# Side-chain substitutions in a minibinder against a Marinococcus HPr protein

The target is an HPr family phosphocarrier protein from Marinococcus, or possibly one domain of it. Its binding site combines a hydrophobic helical surface with neighbouring, mostly polar loops and strands.

Target sequence: MREVIVNIDSKQTISELSNLLQPFKAEVYLRKASEGNVQEINLKSFLGLVSTRLENGERVYLLAEGEDKEKALDAVEEYLS

Starting sequence of the 85-residue minibinder: NSLRLEKEAIRETFIEALEFLQNFRADPRVTEEEKRTIDGFIAELASIQKDFIQGTASLDEIFERLRRLTRRMLRFKEEFDRRNQ

A model of the two together, with the target as the first chain:
């Protein structure tokens, strides 16, 4: 599990994350606090991505499952930082 | 360009959302009352799609409406799953 403070300057985050993750086999999840609960979203799903709004300064946690999970986490962490 | 990418993301979201709702509705454990709620989500999705196709709402408005709808329908599914574990 990796902790990231969101710092992005793009308005096409959904499309860019989807494209970034396409070459990886790992499933990648993001957890954040939302409305007094924990929201977990699958970053490879447009439905998941649209359901949340990432704001700069937010603390989020990245998890992954799969053979190439560390490389996938590296890529997402770099994009979100 | 960014406009093309935004429109593509919106189109993919419509596809995934409708598939999600239809599959959810088809679950034999879903009650008639829950089907009415799911049908409400489908109607909202169709309304957003109409405005997207006709260009009567900005893309920012379309995204925000999709965000609110998708959050409500996913939360409803989560509550359903919890009751039916």
């Amino acid at each position: 599990m990796r902790e990231v403070i969101v710092n992005i300057d793009s308005k096409q985050t959904i499309s860019e994350l989807s494209n970034l993750l396409q070459p990886f086999k790992a499933e990648v999840y993001l957890r954040k606090a939302s409305e007094g609960n924990v929201q977990e979203i699958n970053l490879k799903s447009f439905l998941g991505l649209v359901s949340t709004r990432l704001e700069n300064g937010e603390r989020v946690y990245l998890l992954a499952e799969g053979e190439d999970k560390e490389k996938a986490l590296d890529a997402v962490e770099e994009y979100l930082s | 360009n960014s406009l093309r990418l935004e429109k593509e993301a919106i189109r993919e979201t419509f596809i995934e959302a409708l598939e999600f709702l239809q599959n959810f509705r088809a679950d034999p454990r879903v009650t008639e009352e829950e089907k009415r709620t799911i049908d409400g989500f489908i109607a909202e999705l169709a309304s957003i799609q109409k405005d997207f196709i006709q260009g009567t709402a900005s893309l920012d408005e379309i995204f925000e409406r999709l965000r609110r709808l998708t959050r409500r329908m996913l939360r409803f599914k989560e509550e359903f799953d919890r009751r039916n574990q």

Target Ile14, Phe46, Leu47 and Val50 form the hydrophobic surface, which faces binder helices 1 and 3. The binder's N-terminal loop lies near target Gln12 and Ser15.

Every structure and outcome here reflects how a structure prediction model sees the interface, and none comes from an experiment. Each trial is compared with the parent, the best design so far, and its substitutions are carried forward only if it improves on that parent.

## Trial 1: Phe63→Tyr

Binder Phe63, in helix 3, rests against target Ile14. Replacing it with tyrosine is predicted to be deleterious. The ring keeps Ile14 and adds target Val50, but binder Leu74 loses target Leu47, and binder Arg67 approaches the like-charged target Arg53. The added hydroxyl may fit poorly on this nonpolar surface.

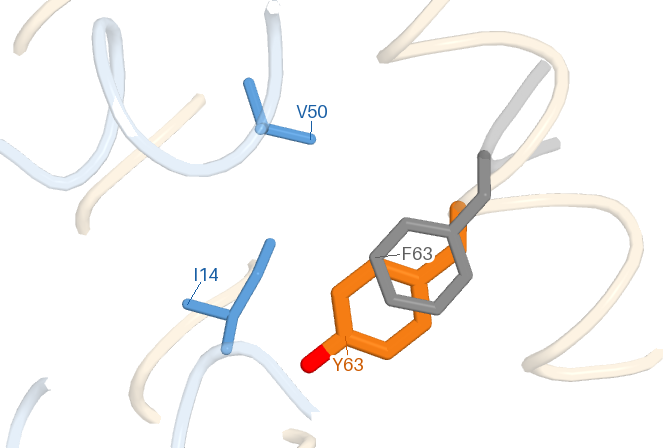
Phe63→Tyr beside target Ile14 and Val50, with the old side chain gray, the new one orange and target residues blue. Dashes in these pictures mark polar contacts in a single prediction; the text goes by what most predictions agree on, which may be fewer bonds.

## Trial 2: Glu12→Ser, Glu16→Leu and Glu64→Arg

In binder helix 1, Glu12 and Glu16 both touch target Phe46, and Glu16 hydrogen-bonds to target Ser45 and the backbone of Phe46 and Leu47. Glu64, in helix 3, grazes target Arg53. The variant is a far poorer predicted binder, with no reliable placement on the target. Leucine cannot make the bonds of Glu16, although any of the three changes could contribute.

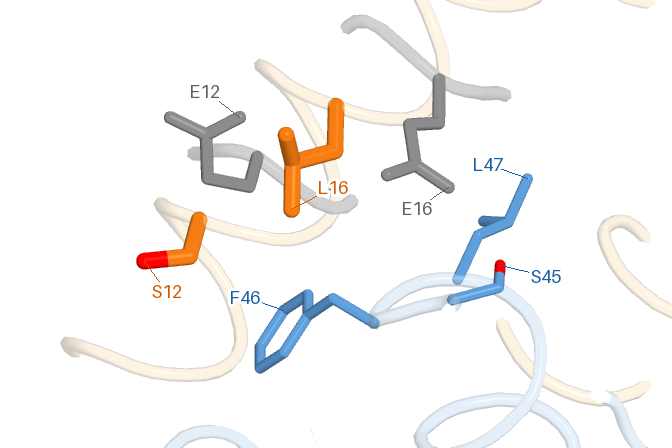
Glu16→Leu and Glu12→Ser with target Ser45, Phe46 and Leu47.

## Trial 3: Glu6→Ile

Glu6, in the binder's N-terminal loop, only brushes target Lys11 and Gln12. Isoleucine here is predicted to be neutral, and the parent stands. It makes no persistent contact, so exchanging one weakly engaged side chain for another probably matters little.

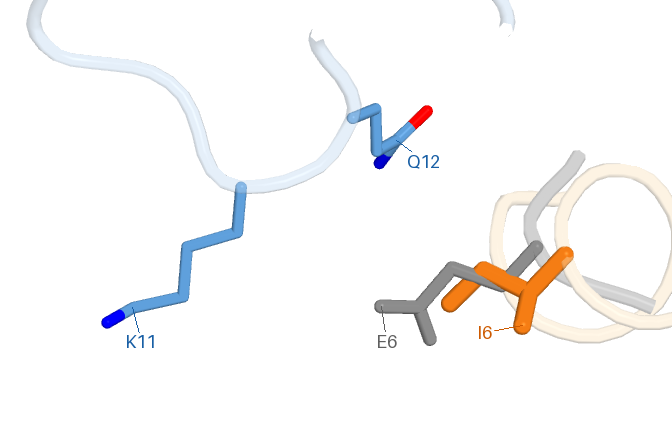
Glu6→Ile near target Lys11 and Gln12.

## Trial 4: Ser2→Gln, Glu16→Tyr and Met73→Phe

Binder Ser2 touches target Gln12, Glu16 bonds to the target's Ser45–Leu47 segment, and Met73 in helix 3 meets target Leu47. Together, their substitutions are predicted to be strongly deleterious. No dependable binding mode emerges, perhaps because tyrosine cannot reproduce the bonding of a carboxylate, though its effect is not isolated.

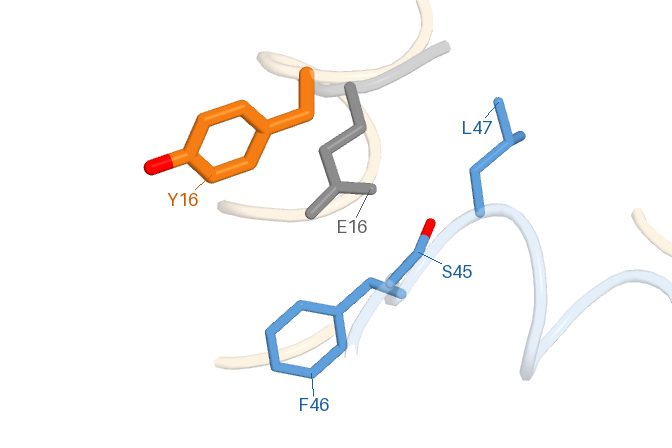
Glu16→Tyr laid onto the parent's pose, with target Ser45, Phe46 and Leu47.

## Trial 5: Ala9→Gly, Glu16→Asp and Leu66→Gln

Here the hydrogen-bonding Glu16 is shortened but keeps its charge. Binder Ala9, against target Phe46, and Leu66, in marginal contact with target Val50, change with it. Predicted binding is much poorer, and the docking becomes uncertain. Aspartate may fall short of its partners, but glycine could also loosen helix 1, and glutamine could disturb nonpolar packing.

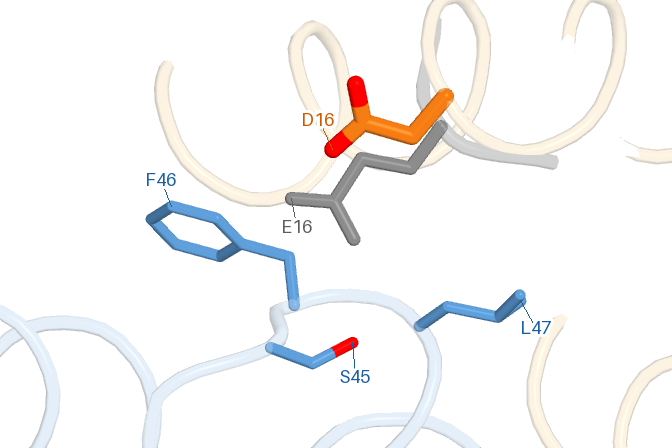
Glu16→Asp superposed on the parent's pose, with target Ser45, Phe46 and Leu47.

## Trial 6: Glu6→Lys, Ala17→Tyr and Arg71→Pro

Binder Arg71, in helix 3, hydrogen-bonds to target Ser34 and Gln39, forms a salt bridge with Glu35 and touches Ser51. Binder Glu6 skims target Lys11 and Gln12, as Ala17 does target Leu47. This combination is predicted to be highly deleterious and yields no credible complex. Proline is a plausible cause, since it removes the arginine's polar network and tends to break helices.

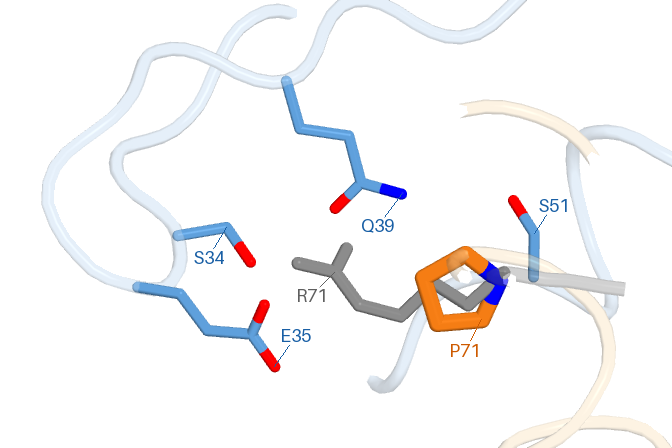
Arg71→Pro on the parent's pose, with target Ser34, Glu35, Gln39 and Ser51.

## Trial 7: Glu16→Trp

Binder Glu16, the partner of target Ser45 and the adjoining backbone, now changes alone. The result is a far poorer predicted binder that cannot be placed with confidence. A carboxylate suits the exposed backbone amides at the start of a helix, and the bulky indole probably both removes that capping interaction and crowds the site.

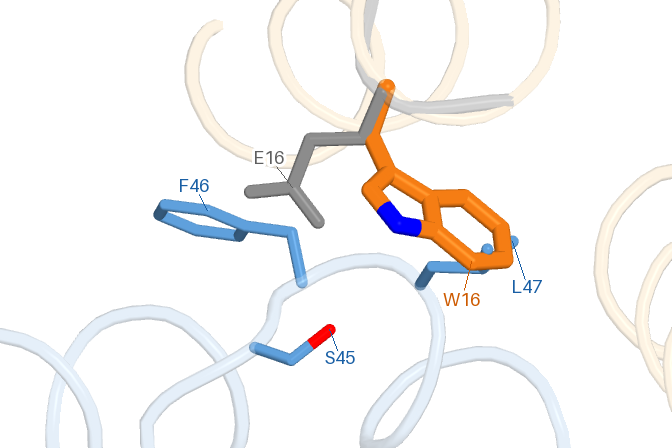
Glu16→Trp overlaid on the parent's pose, with target Ser45, Phe46 and Leu47.

## Trial 8: Met73→Lys

Binder Met73 lies against target Leu47. Lysine in its place is predicted to be severely deleterious, leaving the binder without a defined orientation. The side chains are similar in length, so the likely problem is a charge in hydrophobic surroundings, whether at the interface or within the binder.

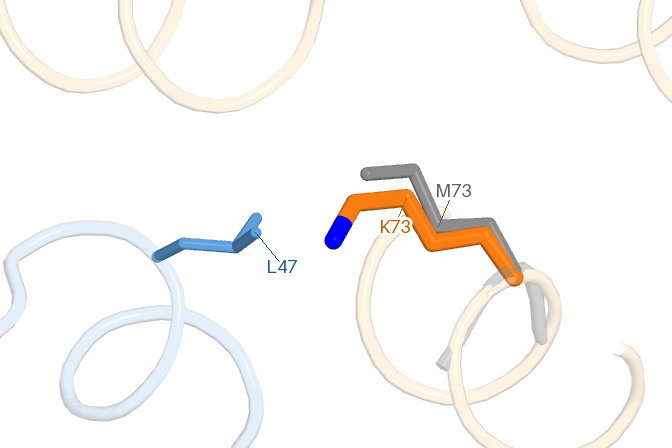
Met73→Lys on the parent's pose, beside target Leu47.

## Trial 9: Ser2→Gln, Glu16→Phe and Met73→Phe

These substitutions again alter the binder's contacts with target Gln12, the Ser45–Leu47 segment and the Leu47 side chain, respectively. The variant is a much poorer predicted binder, with no trustworthy placement. The changes cannot be separated, but the result fits a need for hydrogen bonding at position 16, despite its hydrophobic neighbours.

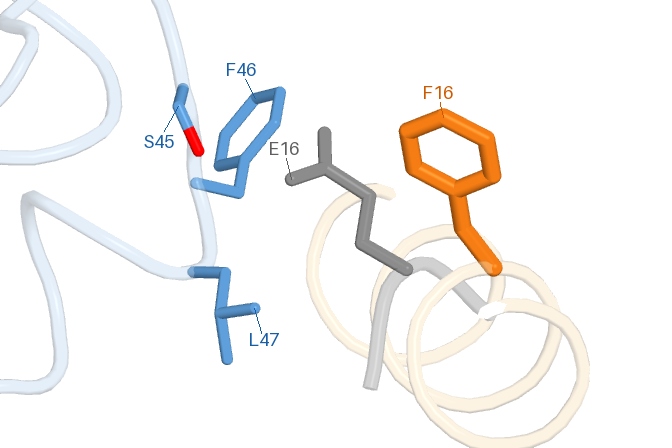
Glu16→Phe laid onto the parent's pose, with target Ser45, Phe46 and Leu47.

## Trial 10: Glu6→Val, Ala17→Leu and Arg75→Pro

Binder Arg75 forms a salt bridge with target Glu35, while Glu6 makes glancing contact with target Lys11 and Gln12, and Ala17 with target Leu47. Substituting all three is predicted to be strongly deleterious. No reliable complex remains to explain why, but proline may distort helix 3, or leucine may overfill the space around position 17.

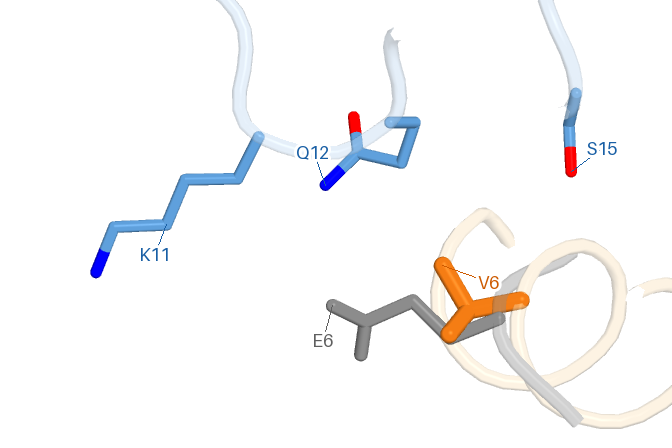
Glu6→Val on the parent's pose, near target Lys11, Gln12 and Ser15.

## Trial 11: Ser2→Tyr

Ser2, near the tip of the binder's N-terminal loop, touches target Gln12. Tyrosine is predicted to be beneficial, and the variant becomes the parent. The binder shifts, with Tyr2 lying against target Arg53 and Glu55. Binder Asn1 now hydrogen-bonds to the backbone of target Ile8 and touches Asp9 and Ser10. A broad ring can rest along long charged side chains, which may anchor the terminus between these target loops.

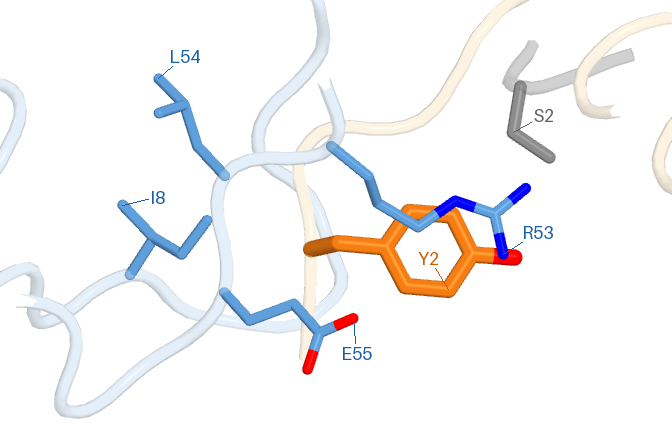
Ser2→Tyr with target Ile8, Arg53, Leu54 and Glu55, the old binder laid onto the new pose.

## Trial 12: Leu3→Asn

In this parent, the neighbouring binder Leu3 contacts target Ile8, Gln12 and Thr13. Asparagine gives a poorer predicted binder. It finds no lasting contact, the binder shifts again, and Asn1 loses its hold on target Ile8, Asp9 and Ser10. Nonpolar packing by leucine appears to help seat the whole terminus.

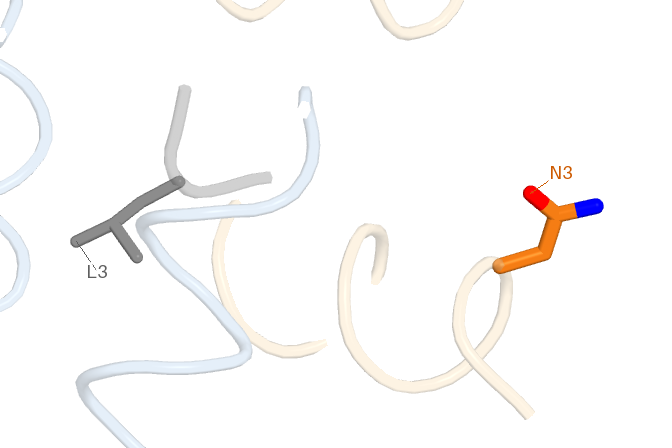
Leu3→Asn, the old binder laid onto the new pose, with no target residue close enough to draw.

## Trial 13: Leu74→Tyr

Binder Leu74, in helix 3, touches target Leu47. With tyrosine, predicted binding is essentially unchanged, so leucine stays. Tyr74 keeps Leu47, reaches target Ser51 and hydrogen-bonds to the backbone of target Gly48. The contacts do not explain why these additions bring no advantage.

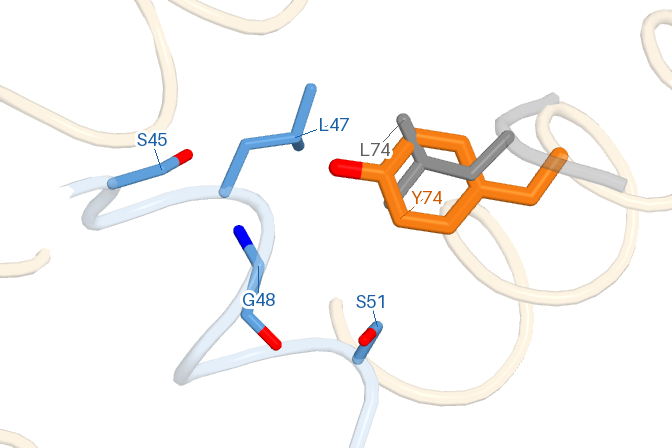
Leu74→Tyr with target Ser45, Leu47, Gly48 and Ser51.

## Trial 14: Glu6→Phe, Glu64→Gln and Arg71→His

Binder Glu6 now touches target Thr13 and hydrogen-bonds to Ser15. Binder Glu64 grazes target Arg53, and Arg71 bonds to target Ser34, Glu35 and Gln39. The three substitutions are predicted to be highly deleterious, and no clear binding mode survives. Phenylalanine cannot supply the side-chain bond to Ser15, and the shorter, mostly neutral histidine is unlikely to sustain the arginine's network; either or both may be responsible.

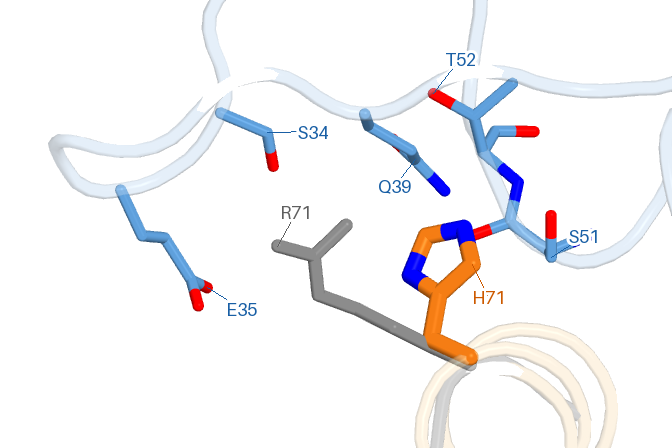
Arg71→His on the parent's pose, with target Ser34, Glu35, Gln39, Ser51 and Thr52.

## Trial 15: Thr13→Phe

The binder's own Thr13, in helix 1, contacts target Val50. Phenylalanine makes a better predicted binder and is carried forward. Its ring spans target Phe46, Leu47 and Val50. Fuller coverage of this hydrophobic patch apparently outweighs the losses elsewhere: binder Glu16 gives up its bond to the Leu47 backbone, Phe63 leaves target Arg53, and Met73 leaves target Leu47.

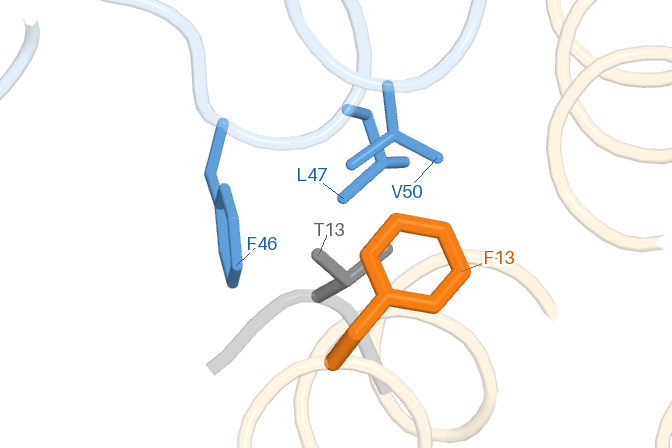
Binder Thr13→Phe with target Phe46, Leu47 and Val50.

## Trial 16: Glu6→Asp, Glu12→Asp and Ser47→Arg

Binder Glu6 engages target Thr13 and Ser15, Glu12 touches target Phe46, and Ser47 in binder helix 2 has no stable target contact. The set is predicted to be beneficial, and all three substitutions enter the parent. Asp6 retains the earlier contacts and adds a hydrogen bond to the Ser15 backbone, Asp12 stays on Phe46, and Arg47 remains unengaged. Binder Ala9 gains target Ile14 and a backbone hydrogen bond to Ser15, while Glu16 recovers its bond to target Leu47. The shorter Asp6 may draw the loop closer, though this trial alone cannot assign credit.

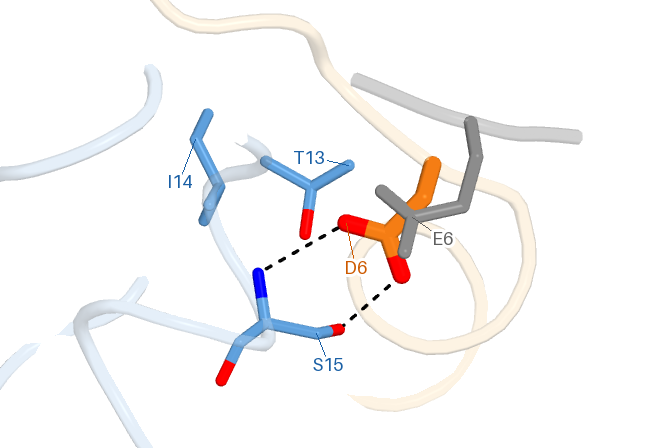
Glu6→Asp with target Thr13, Ile14 and Ser15.

## Trial 17: Arg4→Asn

Arg4, in the binder's loop, hydrogen-bonds to the backbone of target Ser10 and pairs its own backbone with those of target Gln12 and Ile14. Asparagine is predicted to be deleterious. It preserves these bonds, although binder Asn1 loses its bond to target Ile8. The contacts at position 4 itself do not account for the decline.

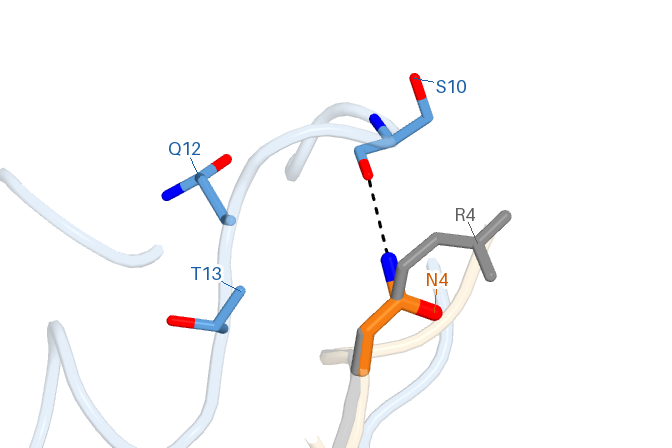
Arg4→Asn with target Ser10, Gln12 and Thr13.

## Trial 18: Phe63→Tyr

In the current parent, binder Phe63 sits against target Ile14, Val50 and Arg53. Tyrosine once more gives a poorer predicted binder. The ring loses Ile14, binder Glu16 loses its bond to the target Leu47 backbone, and Arg67 parts from target Thr52. The details differ from trial 1, but both results suggest that the hydroxyl is hard to accommodate.

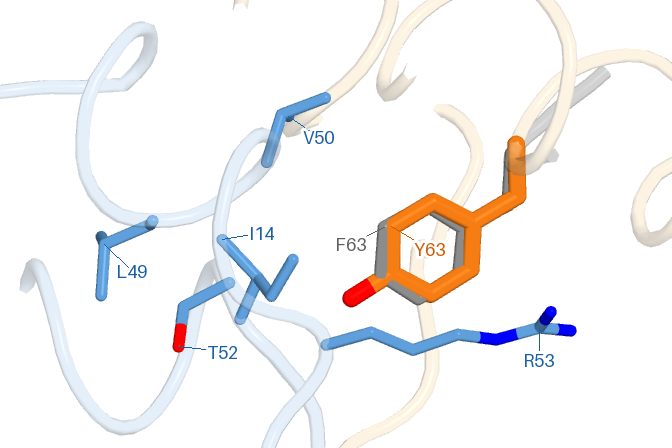
Phe63→Tyr with target Ile14, Leu49, Val50, Thr52 and Arg53.

## Trial 19: Asp6→Glu

Binder Asp6 touches target Thr13 and bonds to both the side chain and backbone of target Ser15. Restoring glutamate is predicted to be deleterious, so aspartate stays. Glu6 lacks the backbone bond, and binder Ala9 loses target Ile14, Ser15 and Phe46, although binder Leu5 and Leu74 gain hydrophobic contacts. This reversal isolates a contribution from Asp6, probably because the shorter acid lets the start of helix 1 sit closer to the target.

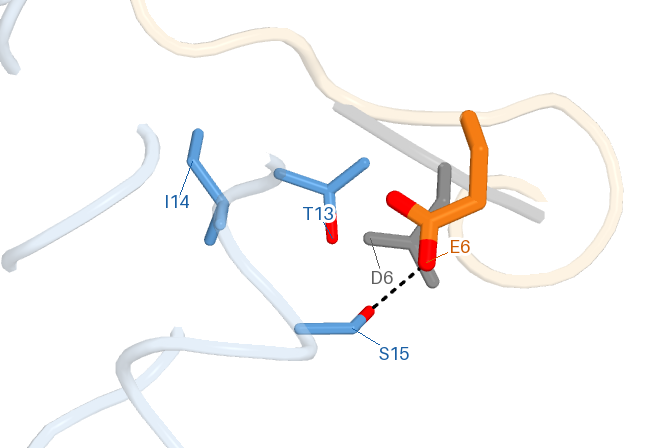
Asp6→Glu with target Thr13, Ile14 and Ser15.

## The resulting design and the target's preferences

The best design comes from trial 16 and carries Ser2→Tyr, Glu6→Asp, Glu12→Asp, Thr13→Phe and Ser47→Arg. It is a far better predicted binder than the starting design, and its interface is modelled with confidence.

Final sequence: NYLRLDKEAIRDFFIEALEFLQNFRADPRVTEEEKRTIDGFIAELARIQKDFIQGTASLDEIFERLRRLTRRMLRFKEEFDRRNQ

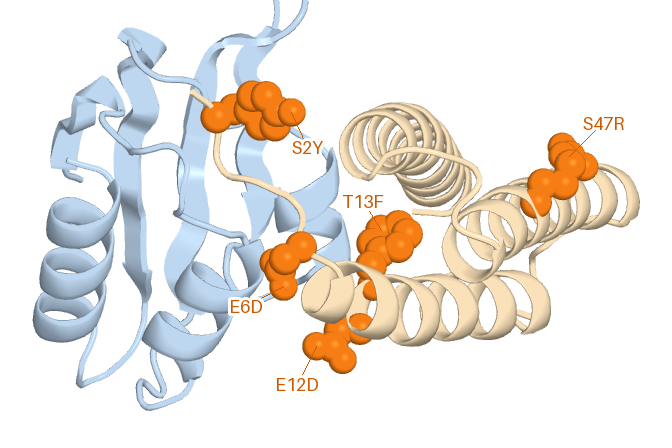
The final complex, with the target pale blue, the binder pale orange and side chains that differ from the start as orange spheres.

The predictions favor nonpolar cover for target Ile14, Phe46, Leu47 and Val50, supplied by binder Phe13, Phe63 and the untested Phe20. Polar anchors flank this patch: binder Glu16 at target Ser45 and the adjoining backbone, and the short acid Asp6 at target Ser15. Binder Arg71 links target Ser34, Glu35 and Gln39, although its importance is never tested alone. Along the target's loops, the predictions favor a binder terminus with aromatic Tyr2, hydrophobic Leu3, and arginine over asparagine at position 4. Binder Asp12 and Arg47 have no demonstrated benefit of their own.

The predictions argue against replacing Glu16, adding a hydroxyl to Phe63, or placing asparagine at position 3 or lysine at position 73. Proline in helix 3 also looks unfavorable, though that evidence comes only from combined substitutions.